Shaping a nanobody against a FixG immunoglobulin-like domain

A methionine in a surface loop marked this site, offering a flexible, nonpolar side chain next to strands that carried both polar and hydrophobic residues. The target was the FixG C-terminal immunoglobulin-like domain-containing protein of a Cytophagales bacterium, and the binder was a 126-residue nanobody. All structures and outcomes here came from a structural model and, though plausible, have not been checked by experiment.

Target sequence: MVSLLLLRSDVETSILRTPGMTYQVREDGRISNLYNVSMLNKTTEELPLRLELVSPAGELSWVGDGISHVEQQASAEGTLFMIIDKQNLNPMKTEVEVAVYRGEELIETVKTNFMGPF

Starting nanobody sequence: QVQLQESGGGLVAAGGSLRLSCAASGNIDGIGIIGWYRQAPGKERELVASIILNEFTYYADSVKGRFTISRDNAKNTVYLAMASLKPEDTAVYYCAARRLGPGSLISLVAKDMDYWGQGTQVTVSS

This is the structural model for those sequences.
């Protein structure tokens, strides 16, 4: 069973909807959700990290500068919006998939929920 | 130490309007969330509307399109303009605030709020 421990990622990413919120309708008609993001760098070097929304089609937008680098053996926190056209959403809840990149290398994929209207 | 003081509650007929005010005083540096919660008799306190990071607004589904939250930074006052009021809006309305530091996670859940006002009664008659 040692192989499971060897498969641990170099980075742990948490993307969770802000507690107490559901969704908002923007002026342009698209739906937004707000997320708390935490990224833990388990390596011995500073890592350049980037998030990309894989599915459904949509936009990620950091509040403020966001997370672009994480110090060795440390974590960073940030807040971001995901903005998705209603036609790309399932009623009420849609599963979202976010890719985490180190430079151009895909290092993990994180799933979370997106709340929308009926 | 932050003090929140609500005003503007009262009795109004269904379809009417009210504007609630929440004046904040004391050490308000670092307050990143200010919002309104309400509690009807026998029910849990629920989120109504919030301003997050002095920029983003949030509304509960039950009040979207009828209520508007706004802030006057010069007066350190947050307003809740309530229109098209329904008997179901009858409740005690509380102002609440949460302090955010660098790297803080955002939450609008009532138990995570740091400061509360004493509440103002809103009664909507049918």
């Amino acid at each position: 069973m040692v192989s499971l421990l060897l498969l641990r990622s170099d980075v742990e990413t948490s993307i969770l909807r802000t507690p107490g919120m559901t969704y908002q309708v923007r002026e342009d008609g698209r739906i937004s959700n707000l997320y708390n993001v935490s990224m833990l760098n388990k390596t011995t070097e500073e890592l350049p990290l980037r998030l990309e929304l894989v599915s459904p089609a949509g936009e990620l937008s950091w509040v403020g500068d966001g997370i672009s680098h994480v110090e060795q053996q440390a974590s960073a926190e940030g807040t971001l919006f995901m903005i998705i056209d209603k036609q790309n959403l399932n009623p009420m809840k849609t599963e979202v998939e976010v890719a985490v990149y180190r430079g151009e290398e895909l290092i993990e994929t994180v799933k979370t929920n997106f709340m929308g209207p009926f | 130490q932050v003090q929140l003081q609500e005003s503007g509650g009262g009795l109004v007929a269904a379809g009417g309007s009210l504007r609630l005010s929440c004046a904040a005083s004391g050490n308000i540096d670092g307050i990143g969330i200010i919002g309104w919660y309400r509690q009807a008799p026998g029910k849990e306190r629920e989120l109504v509307a919030s301003i997050i990071l002095n920029e983003f607004t949030y509304y509960a589904d039950s009040v979207k399109g009828r209520f508007t939250i706004s802030r006057d930074n010069a007066k350190n006052t947050v307003y809740l303009a309530m229109a098209s009021l329904k008997p179901e809006d009858t409740a005690v309305y509380y102002c609440a605030a949460r302090r955010l530091g660098p790297g803080s996670l955002i939450s609008l859940v009532a138990k995570d709020m740091d400061y509360w006002g004493q509440g103002t009664q809103v009664t909507v008659s049918s």

Residues are numbered sequentially along each chain, without an antibody numbering scheme. The starting nanobody met the target through its CDR2 and CDR3 loops. The methionine, target Met21, lay against binder Ile52 and Tyr58 from CDR2 and Leu108 from CDR3. Each design made one change to the running best, which at first was the starting nanobody.

Changing Leu53 to Phe in CDR2 reduced predicted binding. Leucine had rested against target Val63, whereas the variant could not be placed with confidence. Both side chains are hydrophobic, so the larger phenyl ring may simply have fitted less well.

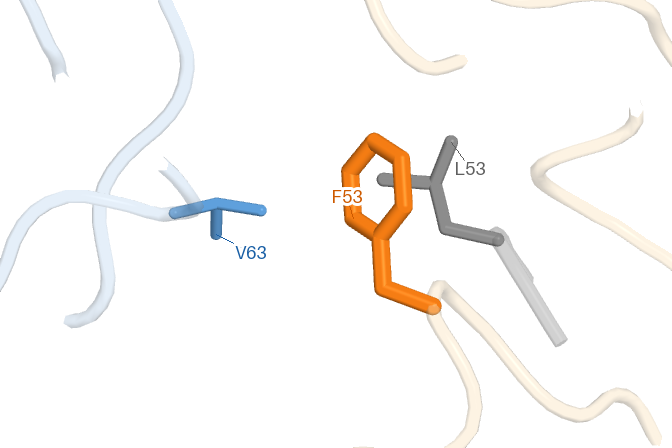
Leu53 to Phe beside target Val63, with the old side chain in gray, the new one in orange and target residues in blue. These views use one predicted model apiece and draw its polar contacts as dashes; the discussion ignores those that don't recur across predictions.

With Ser107 to Ala in CDR3, the modelled interface deteriorated. Serine had only grazed target Thr18 and Pro19, yet removing its hydroxyl left no dependable binding arrangement. Such light contacts did not explain the loss.

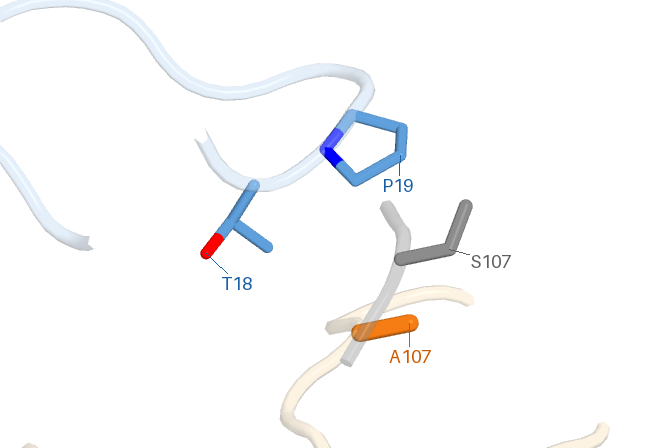
Ser107 to Ala near target Thr18 and Pro19.

Ser107 to Ile also made the nanobody less likely to bind, by the model. A larger nonpolar group might have built on serine's faint contact with target Thr18 and Pro19, but the binder's position became uncertain instead.

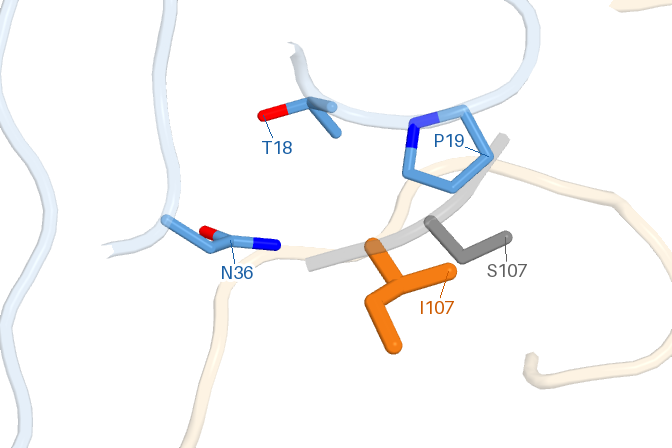
Ser107 to Ile near target Thr18, Pro19 and Asn36.

Thr57 to Ile in CDR2 left predicted binding essentially unchanged. Threonine had hydrogen-bonded to target Gln24 through its backbone, which could make the side chain less important. The variant's placement was unreliable, however, so the bond's survival was unknown, and the change was not kept.

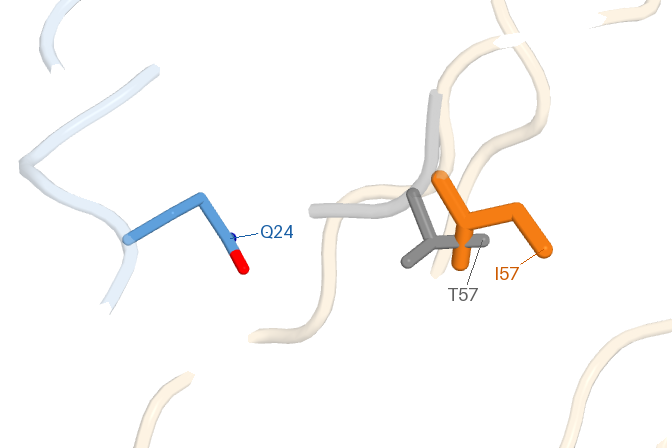
Thr57 to Ile beside target Gln24.

Predicted binding fell when Ser107 was changed to Arg. The long, positively charged side chain gave no credible complex to compare with serine's position by target Thr18 and Pro19. Since small, bulky and charged replacements had all fared worse, the serine hydroxyl may have helped shape the loop.

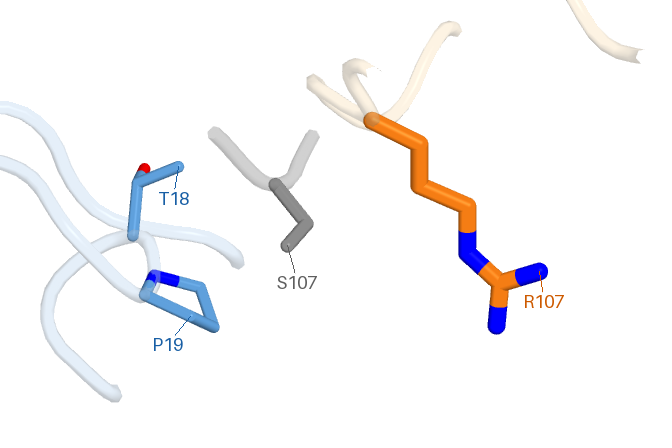
Ser107 to Arg near target Thr18 and Pro19.

Ile106 to Leu in CDR3 greatly improved the modelled interface. Leucine preserved isoleucine's packing against target Thr18 and Thr79 and its backbone hydrogen bond to Asn36. It also reached target Leu34, as did binder Ile52. Moving the side chain's branch one carbon farther from the backbone probably allowed a better fit against the strands. This design became the running best.

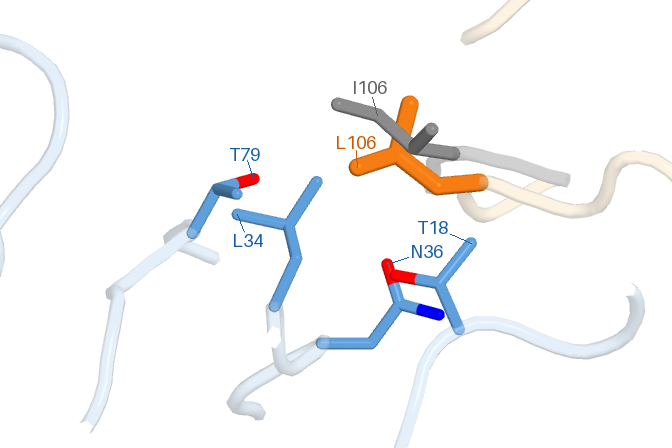
Ile106 to Leu among target Thr18, Leu34, Asn36 and Thr79.

Changing Tyr58 to Ile in CDR2 sharply reduced predicted binding. Tyrosine had lain against target Met21 and Gln24 while hydrogen-bonding to both the backbone and the side chain of Thr22. Isoleucine has neither a broad ring nor a hydroxyl, which may be why the model found no convincing placement.

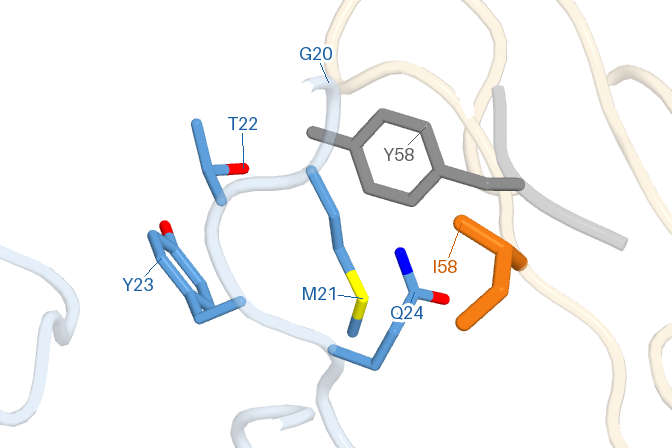
Tyr58 to Ile beside the target segment from Gly20 to Gln24.

Tyr58 to Lys likewise left the nanobody far less likely to bind, by the model, with no well-defined complex. Lysine can donate hydrogen bonds, but its flexible chain was presumably a poor substitute for a ring that both covered target Met21 and held a polar group toward Thr22.

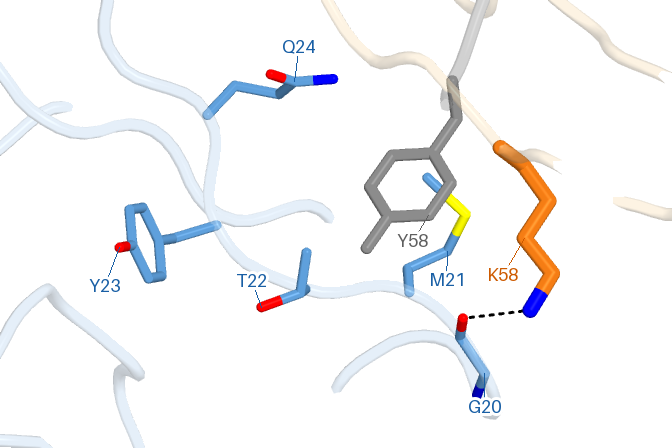
Tyr58 to Lys beside target Met21, Thr22 and Gln24.

Leu106 to Asn improved predicted binding. Asparagine gave up leucine's packing against target Leu34 and Thr79 but retained the Thr18 contact and the backbone bond to Asn36, and its amide formed new hydrogen bonds with Asn36 and Thr79. Binder Leu53 also gained contact with target Val63. Asparagine branches at the same carbon as leucine, so it probably kept a suitable shape while better matching its polar neighbors. The change was carried forward.

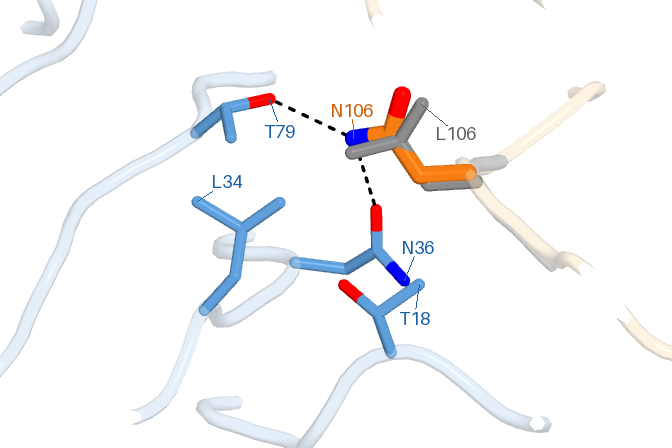
Leu106 to Asn among target Thr18, Leu34, Asn36 and Thr79.

Val109 to Ile in CDR3 made no appreciable difference to the modelled interface. Both residues sat against target Pro19, and the extra carbon found no new partner. The running best kept valine.

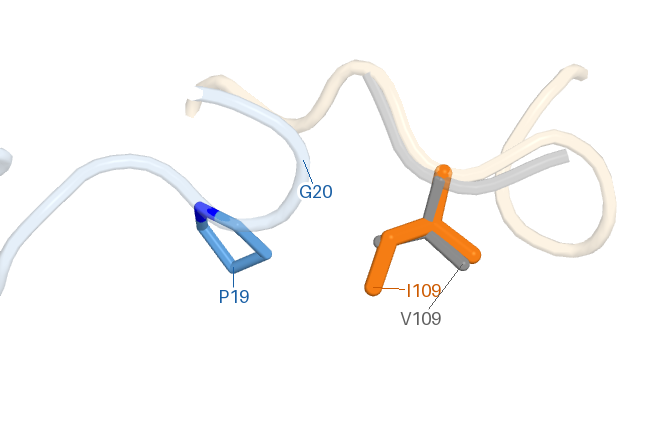
Val109 to Ile near target Pro19 and Gly20.

With Asn106 to His, the modelled interface deteriorated severely, and the binder's location was no longer clear. Histidine is also polar, but its ring may have been too bulky, or differently aligned, to reproduce the amide's hydrogen bonds with target Asn36 and Thr79.

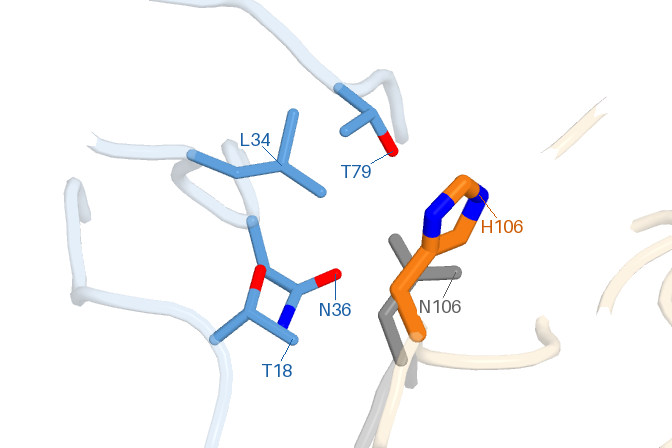
Asn106 to His among target Thr18, Leu34, Asn36 and Thr79.

Phe56 to Gly in CDR2 caused a large drop in predicted binding. The phenyl ring had covered a hydrophobic patch formed by target Val63 and Phe81, and without it no reliable complex emerged. Glycine probably left that patch bare and may also have loosened the loop.

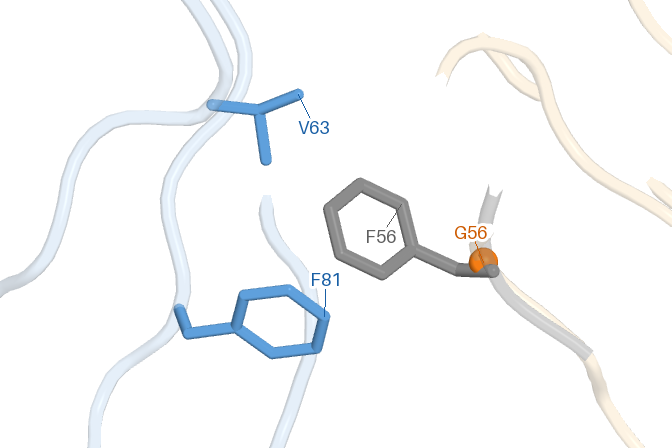
Phe56 to Gly near target Val63 and Phe81, with the variant laid onto the earlier design's pose.

Changing Leu105 to Pro in CDR3 made the nanobody more likely to bind, by the model. Leucine had touched target Asn36 and Glu77, whereas proline touched only Asn36, so added contact could not account for the gain. Proline restricts the backbone and may have steadied the loop beside binder Asn106. This design became the running best.

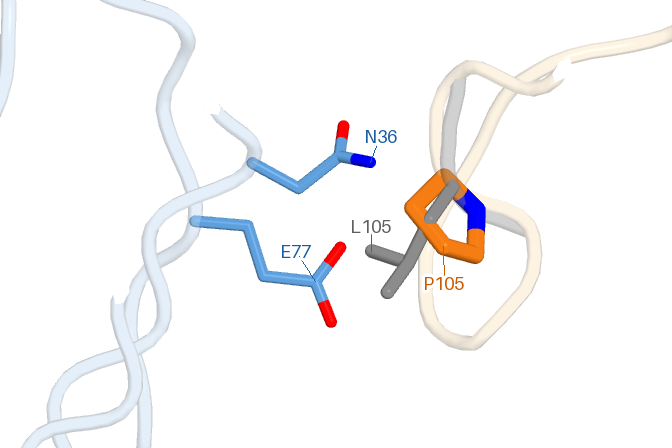
Leu105 to Pro near target Asn36 and Glu77.

Ser107 to Glu greatly reduced predicted binding. In the running best, serine rested on target Pro19, but glutamate made no consistent contact and the binder shifted. Binder Leu53 exchanged target Thr79 for Phe81, binder Thr57 lost its backbone bond to Gln24, and binder Tyr58 no longer packed against Met21. A change in CDR3 had thus disturbed CDR2, consistent with serine helping to set the shape of the binding surface.

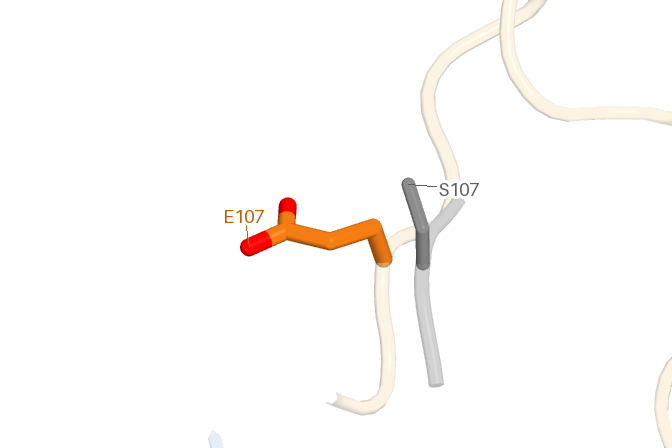
Ser107 to Glu, with the old binder laid onto the new pose and no target residue near enough to be drawn.

The modelled interface deteriorated markedly with Ile52 to Lys in CDR2. Isoleucine had nestled against target Met21 and Leu34, while the variant had no trustworthy placement. Burying a charged amine between these nonpolar side chains would probably have been costly.

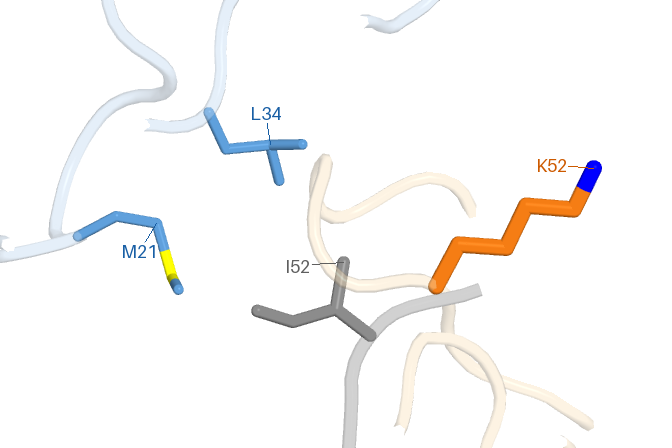
Ile52 to Lys beside target Met21 and Leu34.

After Leu53 to His, predicted binding stayed about the same. Histidine met target Val63 and Thr79 just as leucine did in the running best, and binder Asn106 gained packing against target Asn36. The position apparently accepted a smaller, more polar ring than phenylalanine's, although that had been tried in a different background. Leucine was retained.

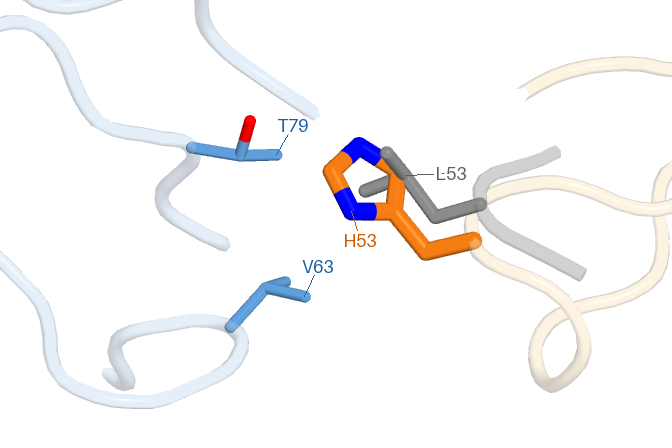
Leu53 to His beside target Val63 and Thr79.

Gly103 to Leu in CDR3 made binding much less likely, by the model. Glycine had only brushed target Glu77, and leucine found no stable partner. The binder moved, breaking the contacts of binder Ile52 with target Met21 and binder Leu53 with target Thr79, along with the bond from binder Thr57 to target Gln24. The loop may have needed a backbone conformation that glycine adopts most easily.

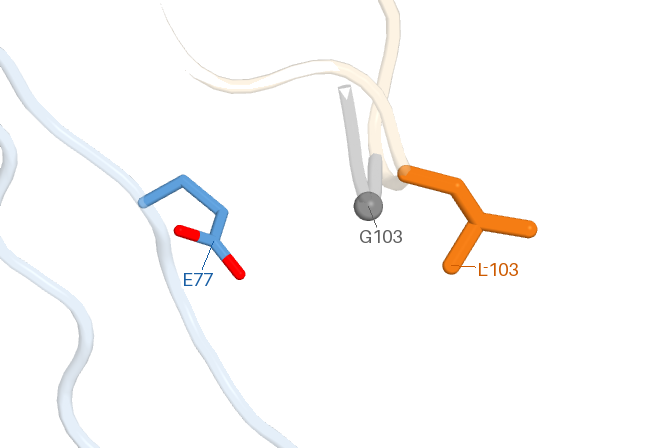
Gly103 to Leu near target Glu77.

The best design overall differed from the start by Leu105 to Pro and Ile106 to Asn, the latter reached by way of leucine. Its predicted binding was greatly improved, and its interface was modelled with confidence.

Best nanobody sequence: QVQLQESGGGLVAAGGSLRLSCAASGNIDGIGIIGWYRQAPGKERELVASIILNEFTYYADSVKGRFTISRDNAKNTVYLAMASLKPEDTAVYYCAARRLGPGSPNSLVAKDMDYWGQGTQVTVSS

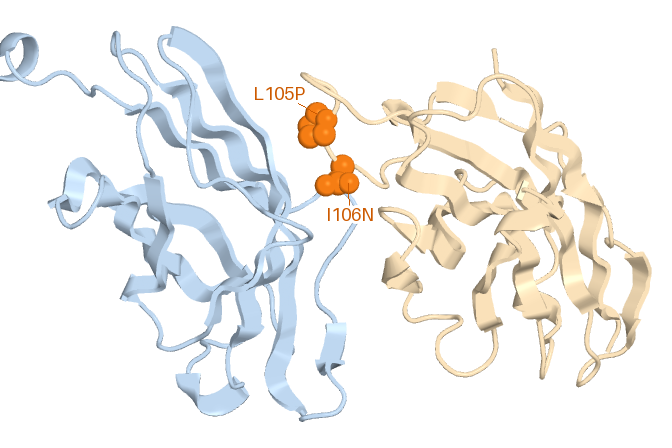
The whole final complex, with the target in pale blue, the binder in pale orange and the side chains that differ from the start as orange spheres.

The predictions favored a binder that covered the target's hydrophobic patches and answered its polar residues with well-placed hydrogen bonds. In CDR2, that meant nonpolar Ile52 against target Met21 and Leu34, the ring of Phe56 over Val63 and Phe81, and Tyr58 combining packing on Met21 with hydrogen bonds to Thr22. In CDR3, they favored the compact amide of Asn106 facing target Asn36 and Thr79, with Pro105 before it and with Gly103 and Ser107 preserved. Binder Thr57 and Leu108 supplied backbone hydrogen bonds to target Gln24 and Pro19, respectively, though Leu108 was never varied. Histidine at binder position 53 and isoleucine at 109 were tolerated without benefit.

The changes to avoid, by the model, were lysine at binder position 52, phenylalanine at 53, loss of the aromatic ring at 56 or 58, histidine at 106, and replacement of the small residues at 103 and 107, which mattered despite having little contact with the target.